Student: The target is a DUF2171 domain-containing protein from Deinococcus.

Target sequence: MNEIAQDMPIFCADGVQHGAVVEVDREYIRMRLPDDNRDHFVPLSAVARVDGAVHLNLSHHDLLATL

Starting minibinder: SFKNELEKLLKRTKKKIKKILKNDPEAANEYIKEVEKAIEAAMNLDESKVVDLMKEVLDKIYEIDDEKITRKLLIAISMVAFKLMPLLKEEANQ

Modelled complex:
């Protein structure tokens, strides 16, 4: 129920959907972006909640500045 | 404090980079110097410079022709970015 799984959509704190989960482990999520052929790594500390989707604690703008 | 958190982050990151690139200490030093520049920019509250420097480091890592090293460096550098940016924003908001 609160497990992060492959292909889950990723939402920013401001509700903007950006990317999807490729891989997850104890420390990070590997994510794929819609218009970038590179994978990016997001720490689990950036996850606010999981409910069938991953909800980050960063706005879309802040996520893009940090990736 | 803000300065102490940045110094701890730099210290941990230097250790990780040296371990990942133990067989190429010259390359390790180059990445460490770029992270040091980003930390210095953060101490000056220069967010745009931090962003530019961190993205430049990531771009260089994507050019490495070794998937295992690339993955490890990407994780280490991304973790720096995700820890550094909230600290920067918190300090700038005071």
């Amino acid at each position: 129920m609160n497990e992060i799984a492959q292909d889950m959509p990723i939402f920013c704190a401001d509700g903007v959907q950006h990317g999807a989960v490729v891989e997850v482990d104890r420390e990070y999520i590997r994510m794929r972006l819609p218009d970038d052929n590179r994978d990016h790594f997001v720490p689990l500390s950036a996850v606010a909640r999981v409910d069938g989707a991953v909800h980050l604690n960063l706005s879309h703008h802040d996520l893009l500045a940090t990736l | 404090s803000f300065k102490n958190e940045l110094e701890k982050l730099l210290k941990r990151t230097k250790k990780k980079i040296k371990k990942i690139l133990k067989n190429d200490p010259e390359a390790a030093n180059e990445y460490i110097k770029e992270v040091e520049k980003a930390i210095e920019a953060a101490m000056n509250l220069d967010e745009s410079k931090v962003v530019d420097l961190m993205k430049e480091v990531l771009d260089k890592i994507y050019e490495i022709d070794d998937e295992k090293i690339t993955r490890k460096l990407l994780i280490a550098i991304s973790m720096v970015a995700f820890k550094l940016m909230p600290l920067l924003k918190e300090e700038a908001n005071q």

All structures and outcomes here come from computation, not experiment.

Does binding get worse or better with Y62F and M79Y together?

Tutor: Far worse, most likely. Beforehand, binder Tyr62 rests against target Arg38 and hydrogen-bonds to the backbone of target Asp39, while binder Met79 meets target Pro43. The variant has no reliable bound arrangement. The lost hydroxyl or the bulkier ring at 79 could be responsible; this trial cannot separate them.

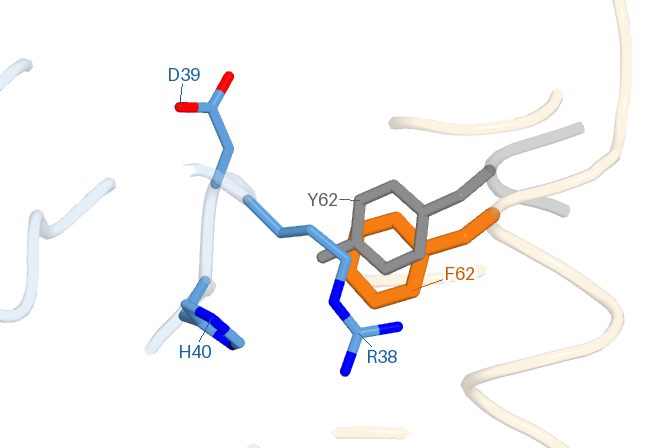
Y62F, with the old side chain gray, the new one orange, and target Arg38, Asp39 and His40 blue. These views use one predicted model apiece and draw its polar contacts as dashes; some don't hold up in repeat predictions, and the text doesn't count them.

Student: What's the likely effect of Y62D with S78T?

Tutor: A large predicted loss in binding, with no dependable placement on the target. Aspartate removes the ring lying against target Arg38, and threonine adds a methyl where binder Ser78 meets target Phe41. Either might spoil the fit.

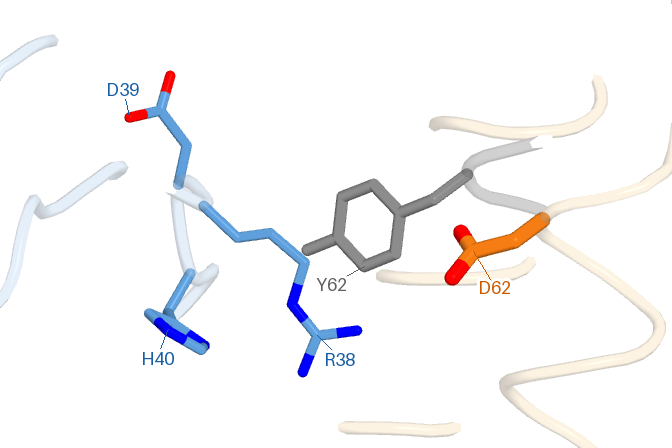
Y62D beside target Arg38, Asp39 and His40.

Student: Do A81H and F82M make this binder stickier?

Tutor: No, it is predicted to be less sticky. Binder Phe82, in helix 4, nestles among target Val42, Pro43, Ala46, Leu58, Leu63, Thr66 and Leu67. Methionine keeps only Val42, Pro43 and Thr66. Binder His81 meets target Thr66 more fully than alanine does, and binder Met79 gains target Glu27, but poorer filling of that largely hydrophobic pocket probably outweighs both.

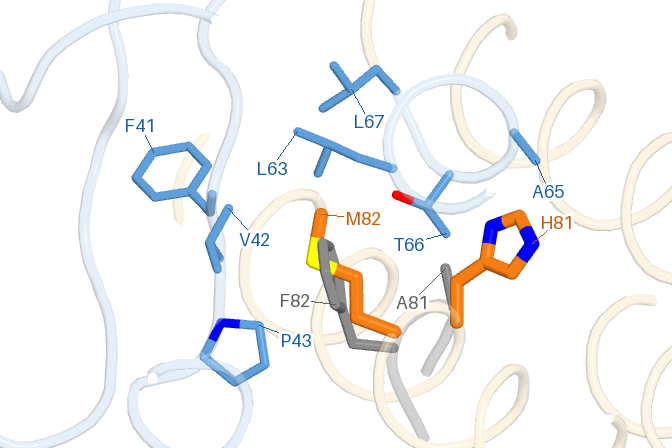
F82M and A81H with target residues including Val42, Pro43, Leu63 and Thr66.

Student: Would you keep the E47T variant or drop it?

Tutor: Keep it; predicted binding improves, so it becomes the working design. Neither glutamate nor threonine at this helix 3 position contacts the target steadily. Elsewhere, binder Ala81 settles against target Thr66, and binder Lys89 loses its packing against target Asp62. These shifts don't clearly explain the gain.

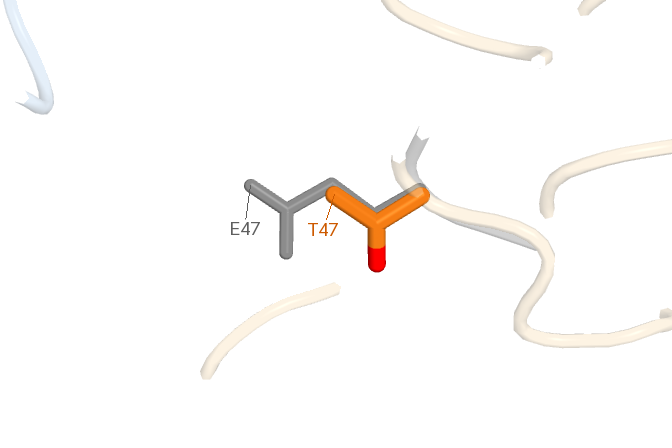
E47T, with no target residue near enough to draw.

Student: What does V51I do to binding?

Tutor: Nothing notable; computed binding holds steady. In the working design, Val51 of helix 3 only grazes target Ala65. The larger isoleucine makes fuller contact without apparent benefit, so valine stays.

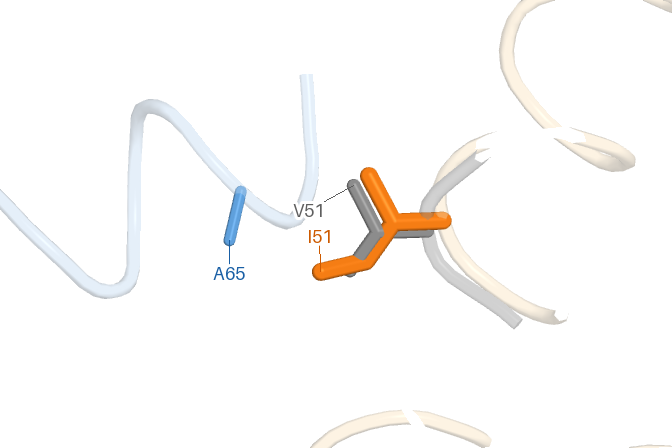
V51I beside target Ala65.

Student: Is binding worse or better with R71N?

Tutor: Worse, the prediction says. Binder Arg71, in helix 4, forms a salt bridge with target Glu23 and leans on target Phe41, despite the like charge of target Arg30 nearby. The short, neutral asparagine merely brushes Arg30 and Phe41, and binder Met79 loses target Tyr28. Arginine's reach and charge seem worth any repulsion.

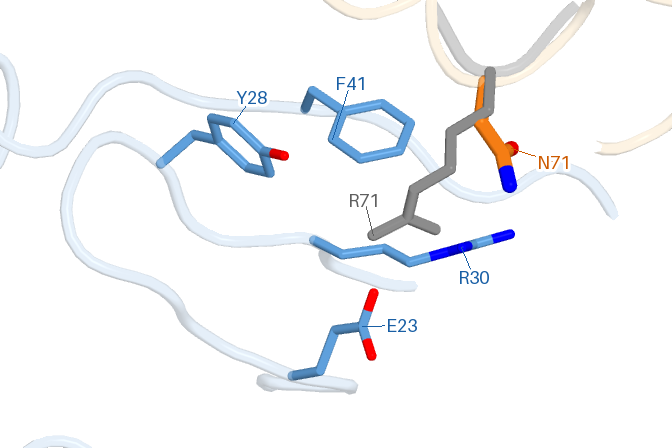
R71N with target Glu23, Tyr28, Arg30 and Phe41.

Student: What effect is D59L likely to have?

Tutor: A large loss in modelled binding. Binder Asp59, in helix 3, makes a salt bridge with target Arg38; with leucine, no trustworthy complex emerges. Leucine cannot pair with that positive charge, which suggests the bridge is an important anchor.

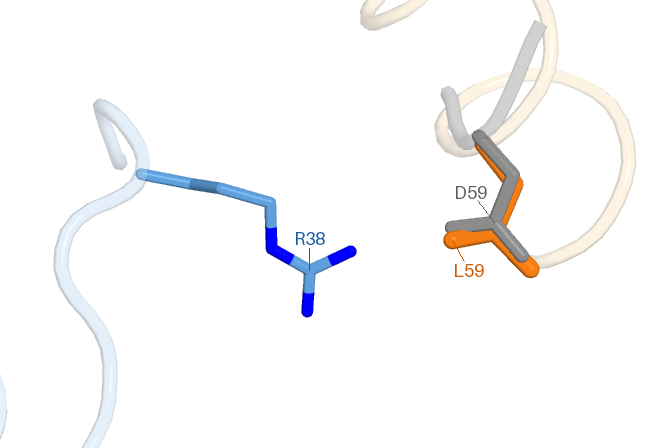
D59L beside target Arg38.

Student: Do L58W and F82H make the binder stickier?

Tutor: No, far less sticky by prediction, and its position on the target becomes uncertain. Binder Leu58 only skims target Leu67, and tryptophan adds considerable bulk there. Histidine offers a smaller, more polar ring to the pocket that binder Phe82 fills. Either mutation could do the damage.

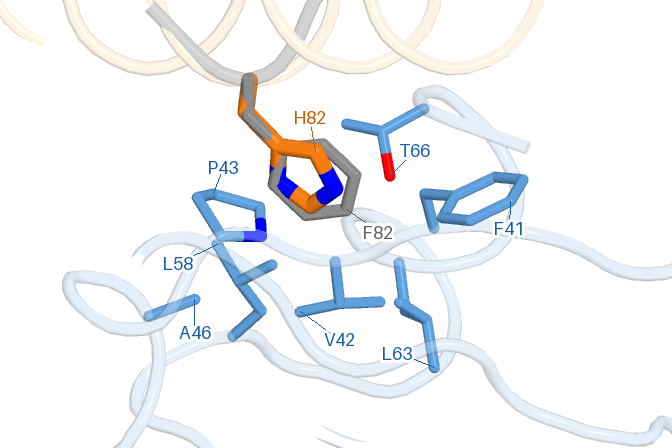
F82H with target residues including Val42, Pro43, Ala46, Leu58 and Leu63.

Student: Would you keep or drop S78N?

Tutor: Drop it; predicted binding suffers badly. Binder Ser78, in helix 4, sits against target Phe41, whereas the asparagine variant finds no convincing fit. Space there may be too tight for a larger side chain, which would also agree with the trial containing S78T.

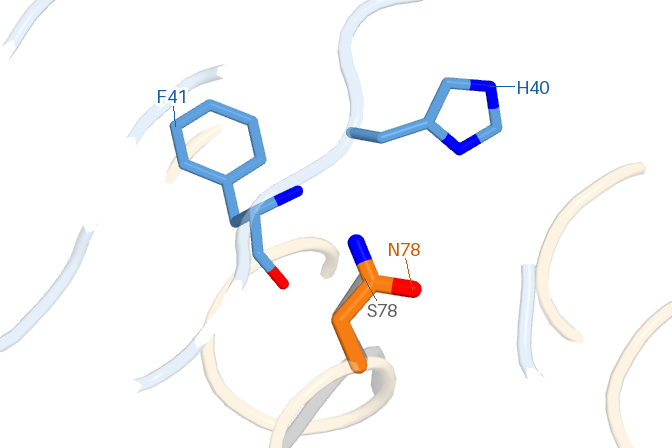
S78N beside target His40 and Phe41.

Student: What do L21A and T70Q do to binding?

Tutor: They strengthen predicted binding, and both join E47T in the working design. Binder positions 21, in helix 1, and 70, in helix 4, have no lasting target contact before or after. The contacts offer no explanation, and neither mutation can be credited alone.

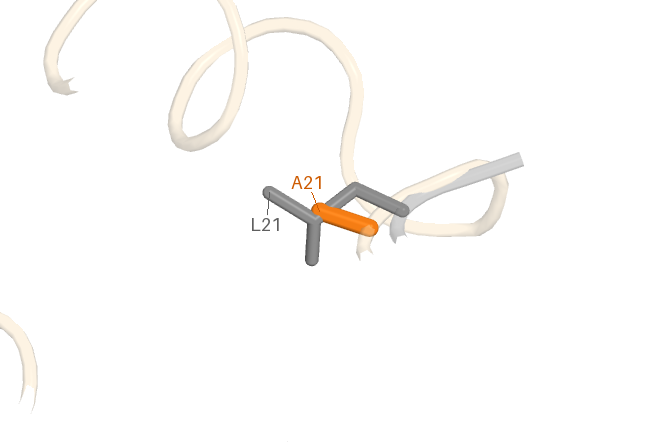
L21A, with no target residue close enough to show.

Student: Does binding get worse or better with F82S?

Tutor: It is expected to get far worse. Serine replaces the pocket-filling ring of binder Phe82 with a small polar group, and no reliable complex remains. This mutation stands alone, so it supports the inference that the pocket needs a large hydrophobic occupant.

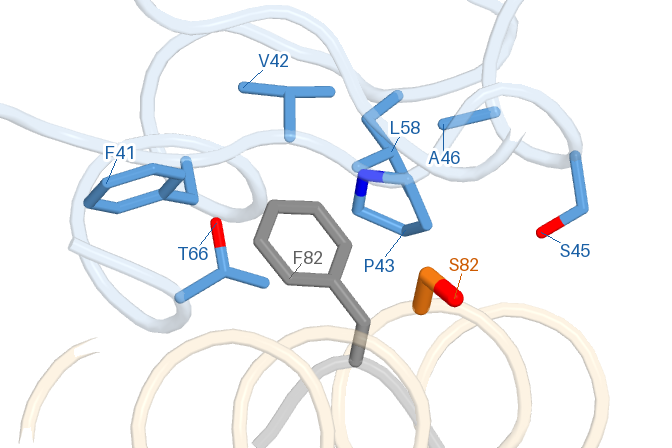
F82S with target residues including Val42, Pro43, Ala46, Leu58 and Thr66.

Student: What's the likely effect of L58K?

Tutor: A predicted gain in binding, so it enters the working design. Where binder Leu58, in helix 3, hardly reaches target Leu67, lysine lies against it and hydrogen-bonds to target His40. Its long carbon chain and polar tip plausibly satisfy both neighbours, although binder Met79 loses contact with target Tyr28.

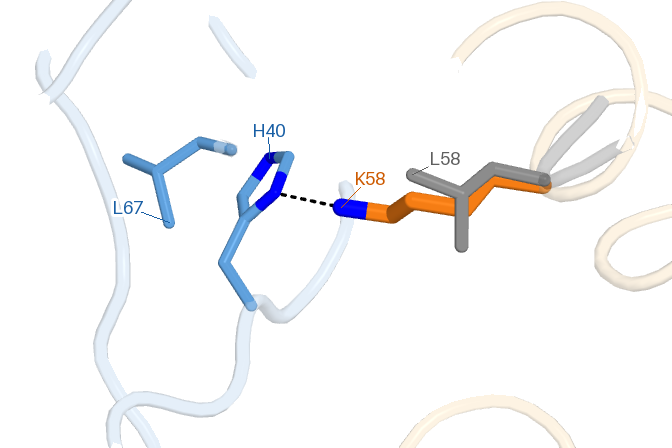
L58K with target His40 and Leu67.

Student: Does Y62F alone make the binder stickier?

Tutor: No, about equally sticky as modelled, so tyrosine stays. Phenylalanine gives up the hydrogen bond to target Asp39 but keeps target Arg38 and adds His40. Binder Ser78 gains a hydrogen bond to the backbone of target Phe41, while binder Met79 loses target Pro43. The hydroxyl looks dispensable, casting suspicion on M79Y in the first trial, though the working design has since changed.

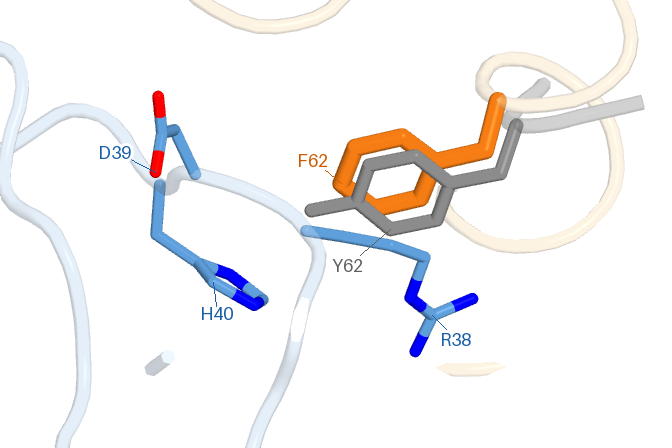
Y62F near target Arg38, Asp39 and His40.

Student: Would you keep or drop V51I with Y62M?

Tutor: Drop it; computed binding suffers greatly. Binder Met62 still meets target Arg38 but lacks the bond to Asp39, and binder Ile51 only grazes target Ala65, which valine contacts well in this working design. Binder Lys55 loses its hydrogen bonds to the target backbone at Leu64 and Leu67, and binder Lys58 its bond to target His40.

New contacts fail to compensate: binder Arg71 pairs with target Asp25, and binder Met79 and Met85 meet target Tyr28 and Ala65, respectively. Since V51I alone is neutral in an earlier design, losing the ring at 62 is the likelier cause, but Y62M is not isolated.

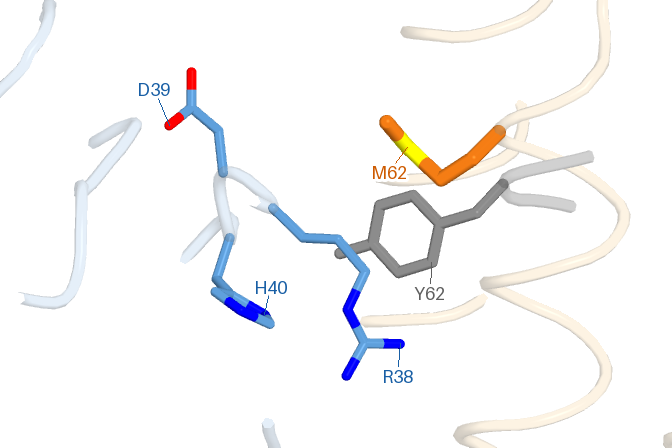
Y62M beside target Arg38, Asp39 and His40.

Student: What does I75H do to binding?

Tutor: It weakens predicted binding. Binder Ile75, in helix 4, lies against target Tyr28 and Phe41. Histidine keeps Tyr28 and reaches target Glu27 but loses Phe41. A nonpolar side chain probably suits this aromatic patch better.

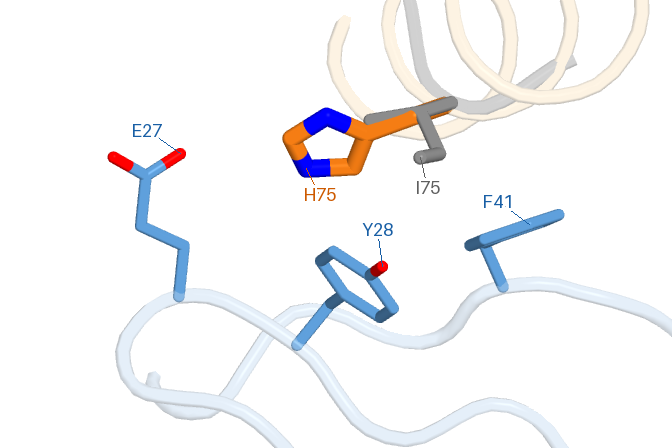
I75H with target Glu27, Tyr28 and Phe41.

Student: Is binding worse or better with V51I and D65K?

Tutor: Most likely neither, by prediction, so the working design stands. Valine and isoleucine at binder position 51 both rest on target Ala65. Binder position 65 lies in a loop and makes no steady target contact with either charge.

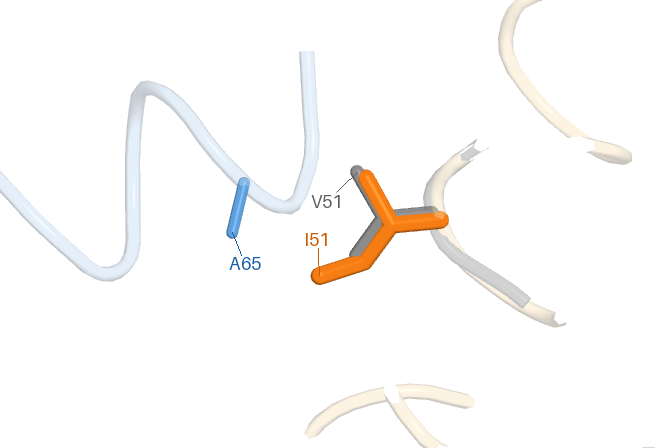
V51I near target Ala65.

Student: Which design is best overall?

Tutor: The one carrying L21A, E47T, L58K and T70Q. It is predicted to bind far better than the start, with a confidently modelled interface.

Final sequence: SFKNELEKLLKRTKKKIKKIAKNDPEAANEYIKEVEKAIEAAMNLDTSKVVDLMKEVKDKIYEIDDEKIQRKLLIAISMVAFKLMPLLKEEANQ

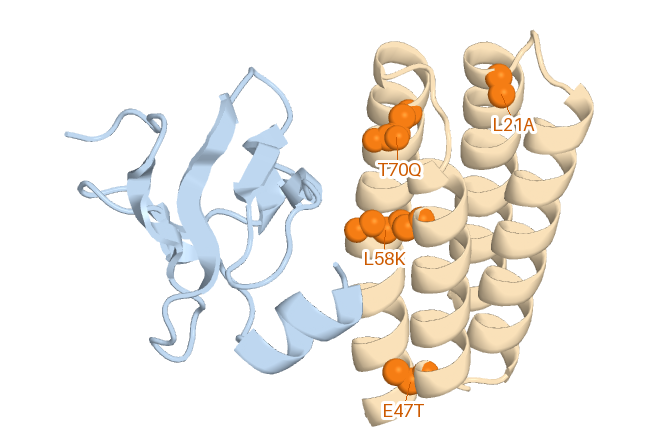
The final complex, with the target pale blue, the binder pale orange, and side chains that differ from the start as orange spheres.

Student: What does this target want from a binder?

Tutor: On binder helix 4, the predictions favor phenylalanine at 82 for the hydrophobic pocket, small Ser78 and nonpolar Ile75 against target Phe41, and long, positive Arg71 reaching target Glu23. On helix 3, they favor negative Asp59 and an aromatic ring at 62, both against target Arg38, plus Lys58 spanning target His40 and Leu67. Binder Lys55 supplies hydrogen bonds to the target backbone, though no trial varies it, and position 51 accepts valine or isoleucine.

They disfavor smaller or polar side chains at binder position 82, extra bulk at 78 and possibly 79, histidine at 75, losing the salt bridges from 59 or 71, and probably removing the ring at 62.